# Fitting a nanobody to a recombinase family protein

How can a binder cover exposed hydrophobic side chains without stranding the charges beside them? This site on a recombinase family protein from Paracoccus poses that problem: its helices, strand and loops mix nonpolar groups with carboxylates, which are costly to remove from water. All structures and outcomes here are computed predictions, untested by experiment.

Target sequence: MIMRKKRMKLRVAIYAHTSKKRDNIHEQIYNCRIFAIEQGWQTFDIFLDENLLDIRTDRPDLSLLKLEAAAGYFDIVLCDHSDRITPNIWEIRDFLVNLHNCGVRSWSVKEGSLHGMRVWLQETLPDLDNPADG

Starting nanobody: QVQLVESGGGLVQPGGSLRLSCAASGITISIFGMGWYRQAPGKQRELVARSRKDGRTLYADSVKGRFTISRDNDKSTVYLQMNSLKPEDTAVYYCNIKRFDTEYGYNVNSWGQGTQVTVSS

Predicted structure:
């Protein structure tokens, strides 16, 4: 009997976000889909927050993504660049740590694995953000 | 175009129950993910409950055991049964429907106008 190799494709949640007119949601999704195909990952779902009006700042699909990550629905979060999640280093640290604690790896098309970023931010950020103010 | 109309909100005493309905017109809801969000004054919208098309359901920790999401495909309606209501459940509740189309790289993502739930004595 030839033993059949069990194929377990990692399930990827793609996250895309626009907050400015020049942001291109379709380009982000395209880049992430091609990247996932190249890695042999299966797209689980796409989560989108389009905040083209400056008065709207909530991120309902990011919130859903976090809850589904905690529920074990997927293995990887993939974005085009980490700043699509947030440009704030405190917020990106918290995001990467929380997903890691859920067993979810974070990746970026432009940056590769965000594992190194998570580790670095966990080790250094409180020291960097609490300077000795006199 | 997908239109969502929430109903069933109102004023209720703590410990009471309400059943929210979200009627979806122009679609068959069996192929969509459906969810309920809520927004209290001064806060961002938070997820309350989600029903995926594959039958998996999931709830915010704050409502687990008290709220139940369900759907009636024949009526194109999704429900949120809310039991043991507390003052902190006071919010505008929004229905959401979404579907990702992997072939063309777009999704349907539609929101209702919301229904007010107020829990106070």
């Amino acid at each position: 009997m030839i033993m059949r190799k069990k194929r377990m494709k990692l399930r990827v949640a793609i996250y895309a976000h626009t907050s400015k007119k020049r942001d291109n949601i379709h380009e982000q999704i395209y880049n992430c889909r091609i990247f996932a195909i190249e890695q042999g990952w299966q797209t689980f779902d796409i989560f989108l927050d389009e905040n083209l009006l400056d008065i709207r700042t909530d991120r309902p699909d990011l919130s859903l993504l976090k809850l589904e990550a905690a529920a074990g629905y997927f293995d990887i979060v993939l974005c085009d660049h980490s700043d699509r999640i947030t440009p704030n280093i405190w917020e990106i640290r918290d995001f990467l740590v929380n997903l890691h604690n859920c067993g979810v790896r974070s990746w970026s098309v432009k940056e590769g694995s965000l594992h190194g970023m998570r580790v670095w931010l966990q080790e250094t950020l409180p020291d960097l953000d609490n300077p000795a103010d006199g | 175009q997908v239109q969502l109309v929430e109903s069933g909100g109102g004023l209720v005493q703590p410990g009471g129950s309400l059943r929210l309905s979200c009627a979806a017109s122009g679609i068959t809801i069996s192929i969509f993910g459906m969810g309920w969000y809520r927004q209290a004054p001064g806060k961002q919208r938070e997820l309350v409950a989600r029903s995926r098309k594959d039958g998996r359901t999931l709830y915010a920790d704050s409502v687990k055991g008290r709220f139940t999401i369900s759907r009636d495909n024949d009526k194109s309606t999704v429900y949120l049964q809310m039991n043991s209501l507390k003052p902190e459940d006071t919010a505008v509740y929004y229905c959401n429907i979404k579907r990702f189309d992997t072939e063309y790289g777009y999704n349907v993502n539609s929101w209702g106008q919301g229904t007010q739930v107020t829990v106070s004595s």

Numbering runs sequentially along each chain rather than by an antibody scheme. Residues are the binder's unless marked as the target's.

Initially, framework Tyr37 and Trp111 rest against target Pro60. CDR2 faces the helix bearing target Leu64 and Glu68, while CDR3 reaches the strand at target Ile46. Each trial makes swaps in the parent, the best design so far.

## Trial 1: R50W+K98R+F100L

Here's the takeaway for R50W+K98R+F100L: predicted binding improves. In CDR3, Arg98 keeps lysine's salt bridge to target Asp61 and adds one to target Asp45, plus a hydrogen bond to the target's Ile46 backbone. Its broad guanidinium group can engage several acceptors at once. Leu100 extends contact from target Ile46 to target Phe47 and Leu48. In CDR2, Trp50 stays against target Leu64 but gives up the bridge to target Glu68. The swaps share the credit, and all carry forward.

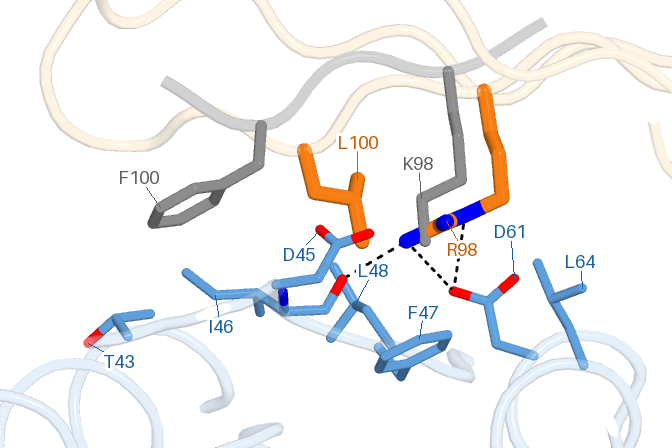
K98R+F100L near target Asp45, Ile46 and Asp61, with old side chains gray, new ones orange and target residues blue. Here and below, any dashes link polar atoms that lie close in one sampled model; some don't hold up in repeat predictions, and the text doesn't count them.

## Trial 2: R98T+T102S

R98T+T102S, when placed in the parent, shifts predicted binding unfavorably. Thr98 only grazes target Asp61, apparently too short to replace arginine's polar network, and the binder shifts position. CDR3 position 102 is marginal to the interface before and after.

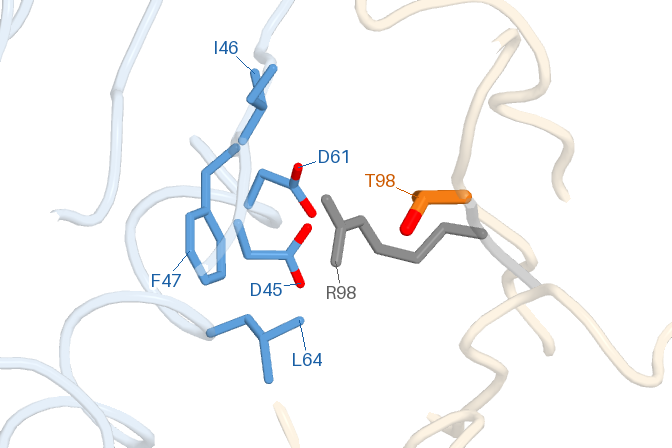
R98T beside target Asp45, Ile46 and Asp61.

## Trial 3: R52K+L58F+T102P

The R52K+L58F+T102P variant is predicted to lose affinity. In CDR2, Lys52 pairs with target Asp45 and Glu68 but lacks arginine's contacts with target Phe44 and Tyr73. Phe58 adds target Ala71, while Pro102 remains peripheral. Arg98 also fits less closely, so the cost may be spread across the interface.

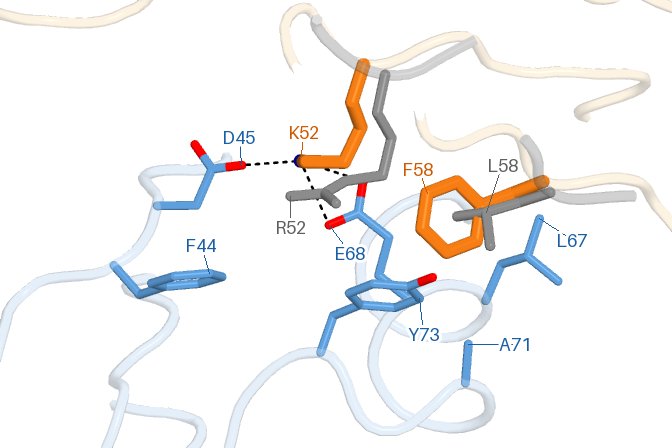
R52K+L58F near target Phe44, Glu68 and Tyr73.

## Trial 4: R52V+L58W+T102I+E103W

For R52V+L58W+T102I+E103W, predicted binding deteriorates sharply. The variant cannot be placed reliably, so its contacts are unknown. Valine cannot reproduce the Arg52 salt bridge to target Glu68, and Trp58 may crowd the helix. The CDR3 swaps replace residues that only skim the target.

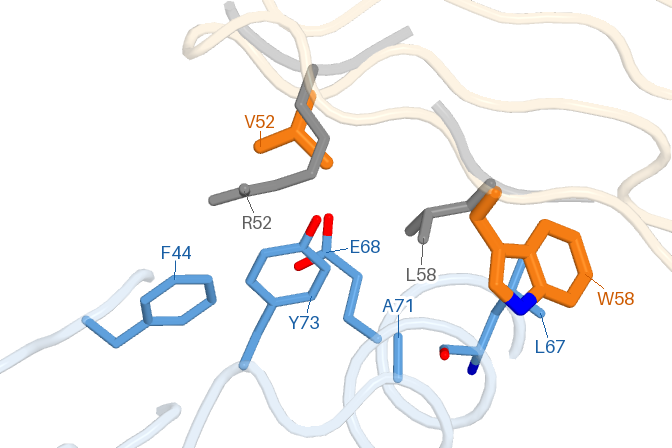
R52V+L58W laid onto the parent's pose, near target Leu67, Glu68 and Tyr73.

## Trial 5: W50M+L100V

W50M+L100V leaves predicted binding about where it was. Met50 covers target Leu64 as tryptophan does, and Val100 retains target Ile46 and Leu48 while losing target Phe47. Both positions seem to tolerate another hydrophobic side chain. The parent keeps Trp50 and Leu100.

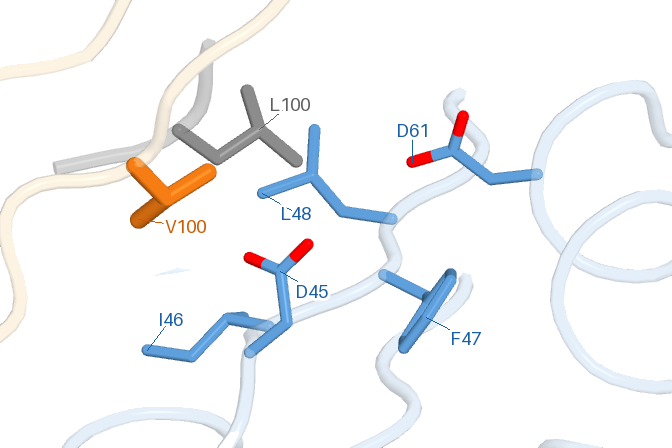
L100V beside target Ile46, Phe47 and Leu48.

## Trial 6: R52A+L58I+Y59F

The R52A+L58I+Y59F variant is expected to lose much of its affinity. Ala52 falls short of arginine's partners, target Phe44, Glu68 and Tyr73. Ile58 preserves leucine's contacts, and position 59 still just brushes target Leu67, making the truncation at 52 the likeliest cause.

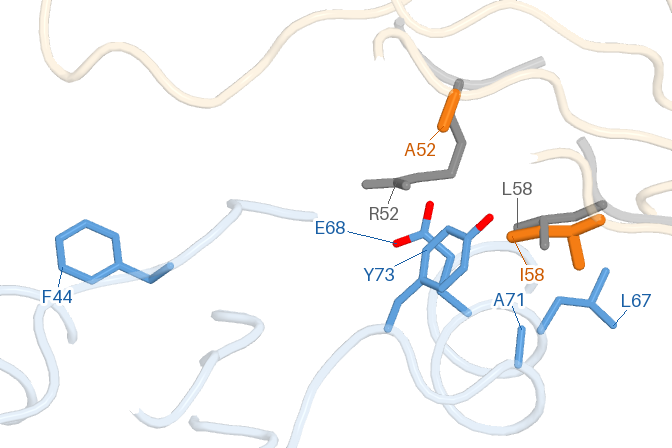
R52A+L58I near target Phe44, Glu68 and Tyr73.

## Trial 7: T28I+I29F+R99G+N107I

With T28I+I29F+R99G+N107I, predicted binding improves. In CDR3, Asn107 has no lasting partner, whereas Ile107 lies against target Ile46 and Leu48, a sensible hydrophobic match. Leu100 leaves target Leu48 but gains a backbone hydrogen bond to target Asp45, perhaps helped by flexible Gly99. The CDR1 swaps at 28 and 29 stay off the interface. All four enter the parent.

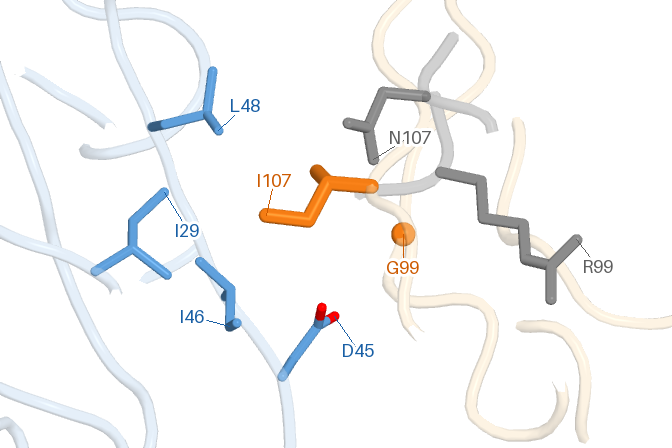
R99G+N107I near target Asp45, Ile46 and Leu48.

## Trial 8: F29G+W50R+L100Y

Placed in the new parent, F29G+W50R+L100Y shifts predicted binding very unfavorably. Arg50 bridges to target Asp45 and Glu68, and Tyr100 reaches target Ile29 and Arg33. However, the binder moves, position 100 loses its backbone hydrogen bond, and Ile107 leaves target Ile46. The added salt bridges apparently cannot compensate. Position 29 remains out of contact.

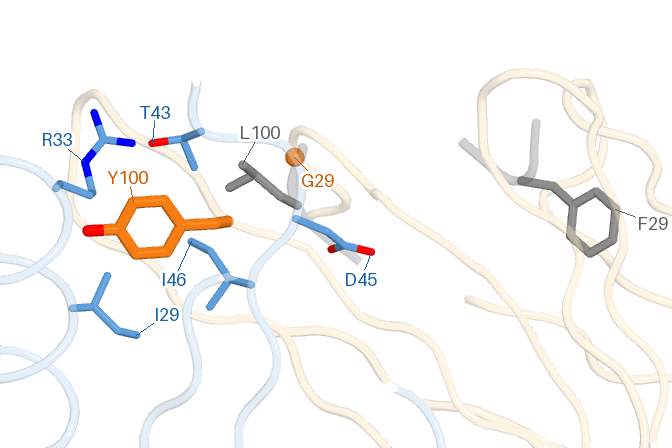
F29G+L100Y with target Ile29, Arg33 and Ile46.

## Trial 9: W50R+R98K+L100Y+I107N

The W50R+R98K+L100Y+I107N variant is predicted to lose affinity heavily. Lys98 keeps only the bridge to target Asp61, and Asn107 loses target Ile46. Arg50 gains target Glu68, and Tyr100 trades its backbone bond to target Asp45 for a hydrogen bond to target His26. A poorer fit along the strand plausibly outweighs these gains.

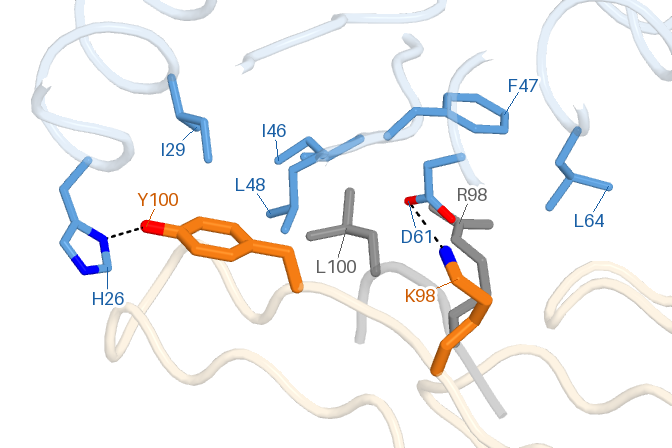
R98K+L100Y near target His26, Ile46 and Asp61.

## Trial 10: R52L+Y59L+R98L+L100R

The takeaway for R52L+Y59L+R98L+L100R is that predicted binding deteriorates greatly. No dependable arrangement emerges. Leucines at 52 and 98 cannot pair with the target's carboxylates, and Arg100 would bring charge beside nonpolar target Ile46. Either could contribute, while Leu59 replaces a peripheral residue.

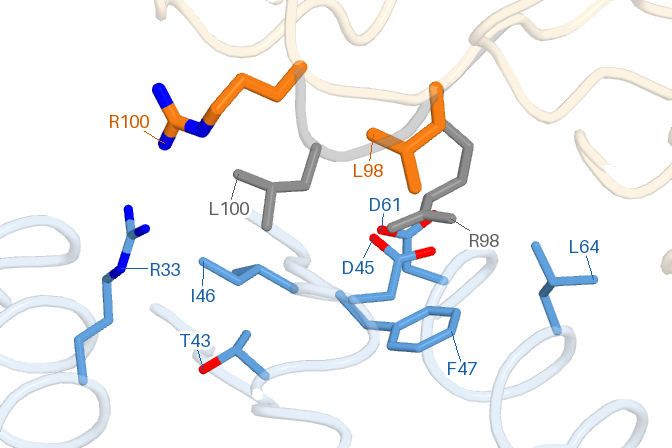
R98L+L100R laid onto the parent's pose, near target Asp45, Ile46 and Asp61.

## Trial 11: R52Y+L58F+R98K

R52Y+L58F+R98K moves predicted binding far below the parent's. The complex's geometry is uncertain. Tyrosine lacks the charge that pairs Arg52 with target Glu68, and lysine probably cannot span target Asp45 and Asp61 as Arg98 does. The effect of Phe58 cannot be separated.

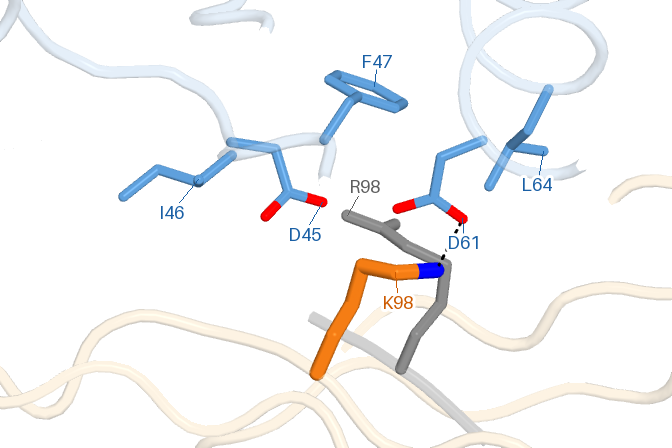
R98K beside target Asp45, Ile46 and Asp61.

## Trial 12: L58R+I107V+N109K

The L58R+I107V+N109K variant is expected to suffer a large loss of affinity. Arg58 keeps target Leu67 but loses leucine's contacts with target Glu68 and Tyr73. Val107 retains its partners, and CDR3 position 109, formerly marginal, gains a salt bridge to target Asp61 and a hydrogen bond to the target's Leu48 backbone. Lost packing at 58 is a plausible cause, though Lys109 might also compete with Arg98.

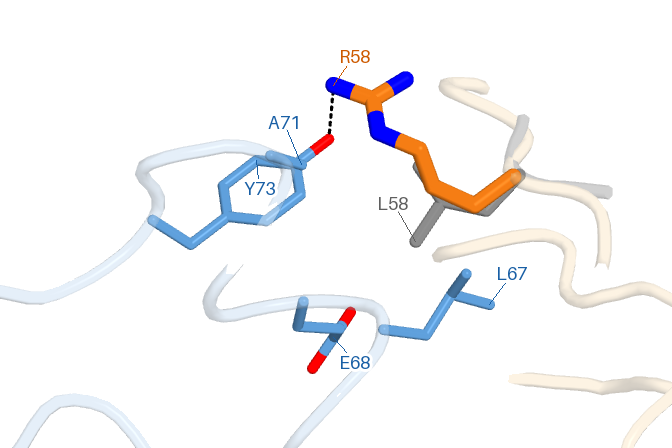
L58R beside target Leu67, Glu68 and Tyr73.

## Trial 13: G99S+N109A

For G99S+N109A, predicted binding deteriorates. Neither position has much direct contact before or after, but Leu100 loses both its backbone bond to target Asp45 and its contact with target Ile46. Glycine at 99 may permit a loop shape that serine disfavors.

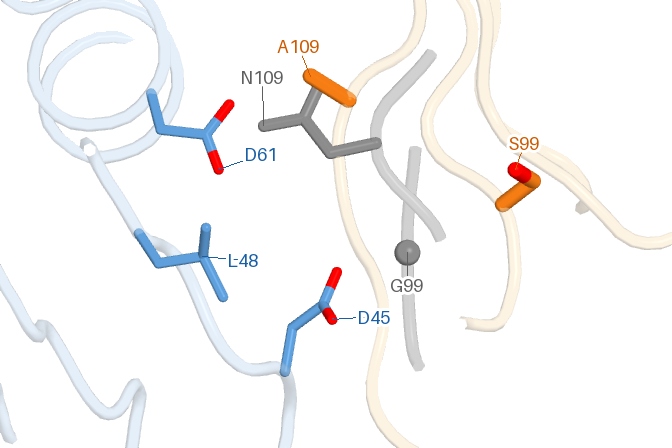
G99S+N109A near target Asp45, Leu48 and Asp61.

## Trial 14: R52Y+R98W

R52Y+R98W, when placed in the parent, shifts modelled binding steeply downward. No trustworthy placement is found. Neutral aromatic rings replace the arginines that pair with target Asp45, Asp61 and Glu68, so lost charge pairing and added bulk are both reasonable suspects.

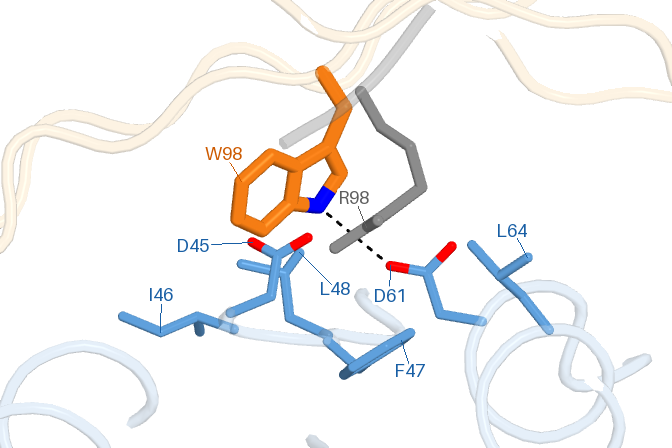
R98W beside target Asp45, Phe47 and Asp61.

## Trial 15: I31K+M34V

The I31K+M34V variant is predicted to gain affinity. Neither CDR1 position has a persistent target contact before or after, and framework Arg45 loses contact with target Pro60. The contacts do not explain the gain. Both swaps join the parent.

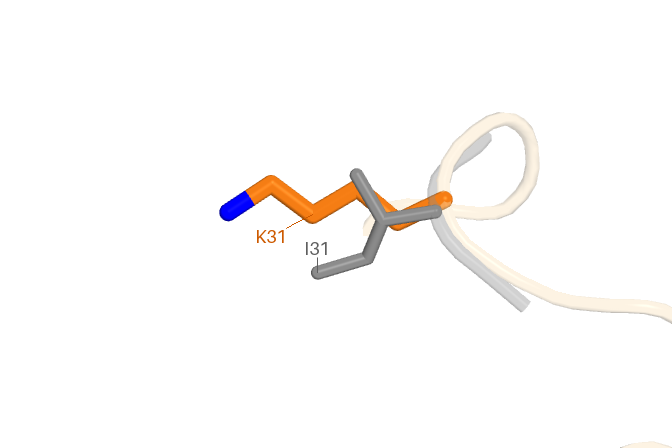
I31K, with no target residue close enough to be drawn.

## Trial 16: L58Y+R98Y+I107K+N109R

Here's the takeaway for L58Y+R98Y+I107K+N109R: predicted binding deteriorates severely. With the binder's position unresolved, only the old contacts offer guidance. Tyr98 cannot form arginine's salt bridges, and Lys107 puts charge where isoleucine meets target Ile46 and Leu48. Larger residues at 58 and 109 may add to the cost.

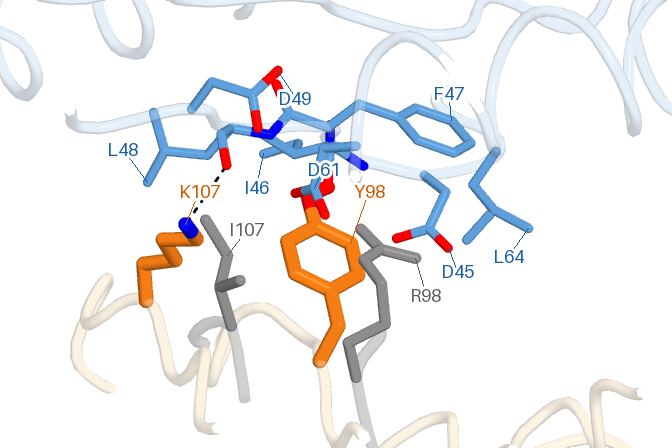
R98Y+I107K near target Ile46, Leu48 and Asp61.

## Trial 17: W50R+R52V+T102N

In the parent, W50R+R52V+T102N shifts predicted binding very unfavorably. Val52 keeps target Tyr73 but loses the bridge to target Glu68. Arg50 takes up that carboxylate and target Asp45, and Asn102 gains a backbone hydrogen bond to target Arg33. Yet the framework sheds contacts at target Asp58, Pro60 and Ser63, suggesting that the relocated arginine does not preserve the fit.

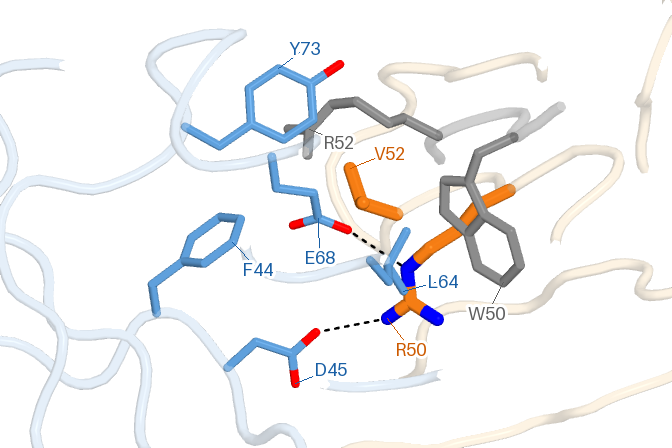
W50R+R52V near target Asp45, Glu68 and Tyr73.

## Trial 18: R52W+G105D

The R52W+G105D variant is predicted to lose a great deal of affinity. Trp52 offers target Glu68 a hydrogen bond in place of a salt bridge, and Leu58 loses target Glu68 and Tyr73, perhaps through crowding. In CDR3, Asp105 replaces glycine's backbone hydrogen bond to target Arg33 with a salt bridge, but may also restrict the loop.

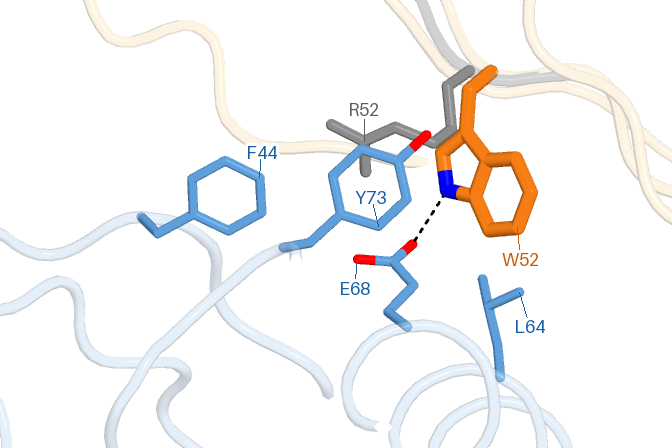
R52W beside target Leu64, Glu68 and Tyr73.

## The resulting design and what this target wants

The best design comes from trial 15 and carries T28I+I29F+I31K+M34V+R50W+K98R+R99G+F100L+N107I. Its predicted binding is far better than the starting nanobody's, and its interface is modelled with confidence.

Final sequence: QVQLVESGGGLVQPGGSLRLSCAASGIIFSKFGVGWYRQAPGKQRELVAWSRKDGRTLYADSVKGRFTISRDNDKSTVYLQMNSLKPEDTAVYYCNIRGLDTEYGYIVNSWGQGTQVTVSS

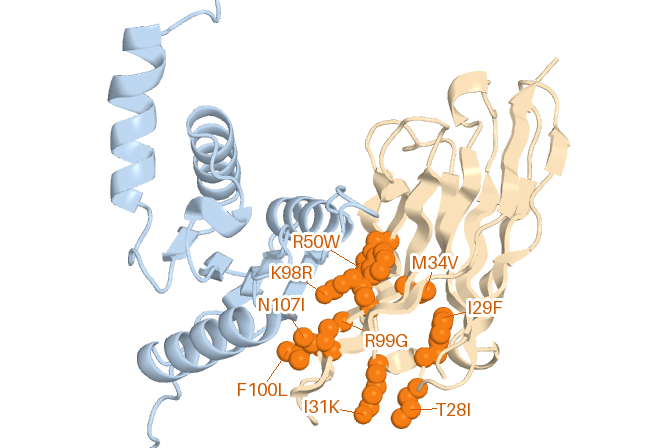
The whole final complex, with the target pale blue, the binder pale orange and side chains that differ from the start as orange spheres.

The predictions favor well-placed arginines surrounded by hydrophobic contacts. Arg98 links target Asp45, Asp61 and the target's Ile46 backbone, while Arg52 pairs with target Glu68 and lies against target Tyr73. Every variant replacing either fares worse, even with lysine, although these swaps are never tested alone.

Along the helix, the favored residues are tryptophan or methionine at 50, over target Leu64, and leucine at 58, against target Leu67 and Tyr73. Along the strand, they are aliphatic side chains at 100 and 107, with glycine at 99. Framework Tyr37, Gln44, Arg45, Leu47 and Trp111, never varied, complete the interface around target Asp58, Pro60 and Leu64.

The predictions argue against removing either key arginine, and more tentatively against arginine at 50 or 58 and tyrosine or arginine at 100. An extra salt bridge is a poor guide here: several variants gain one while losing existing contacts, and their predicted binding falls.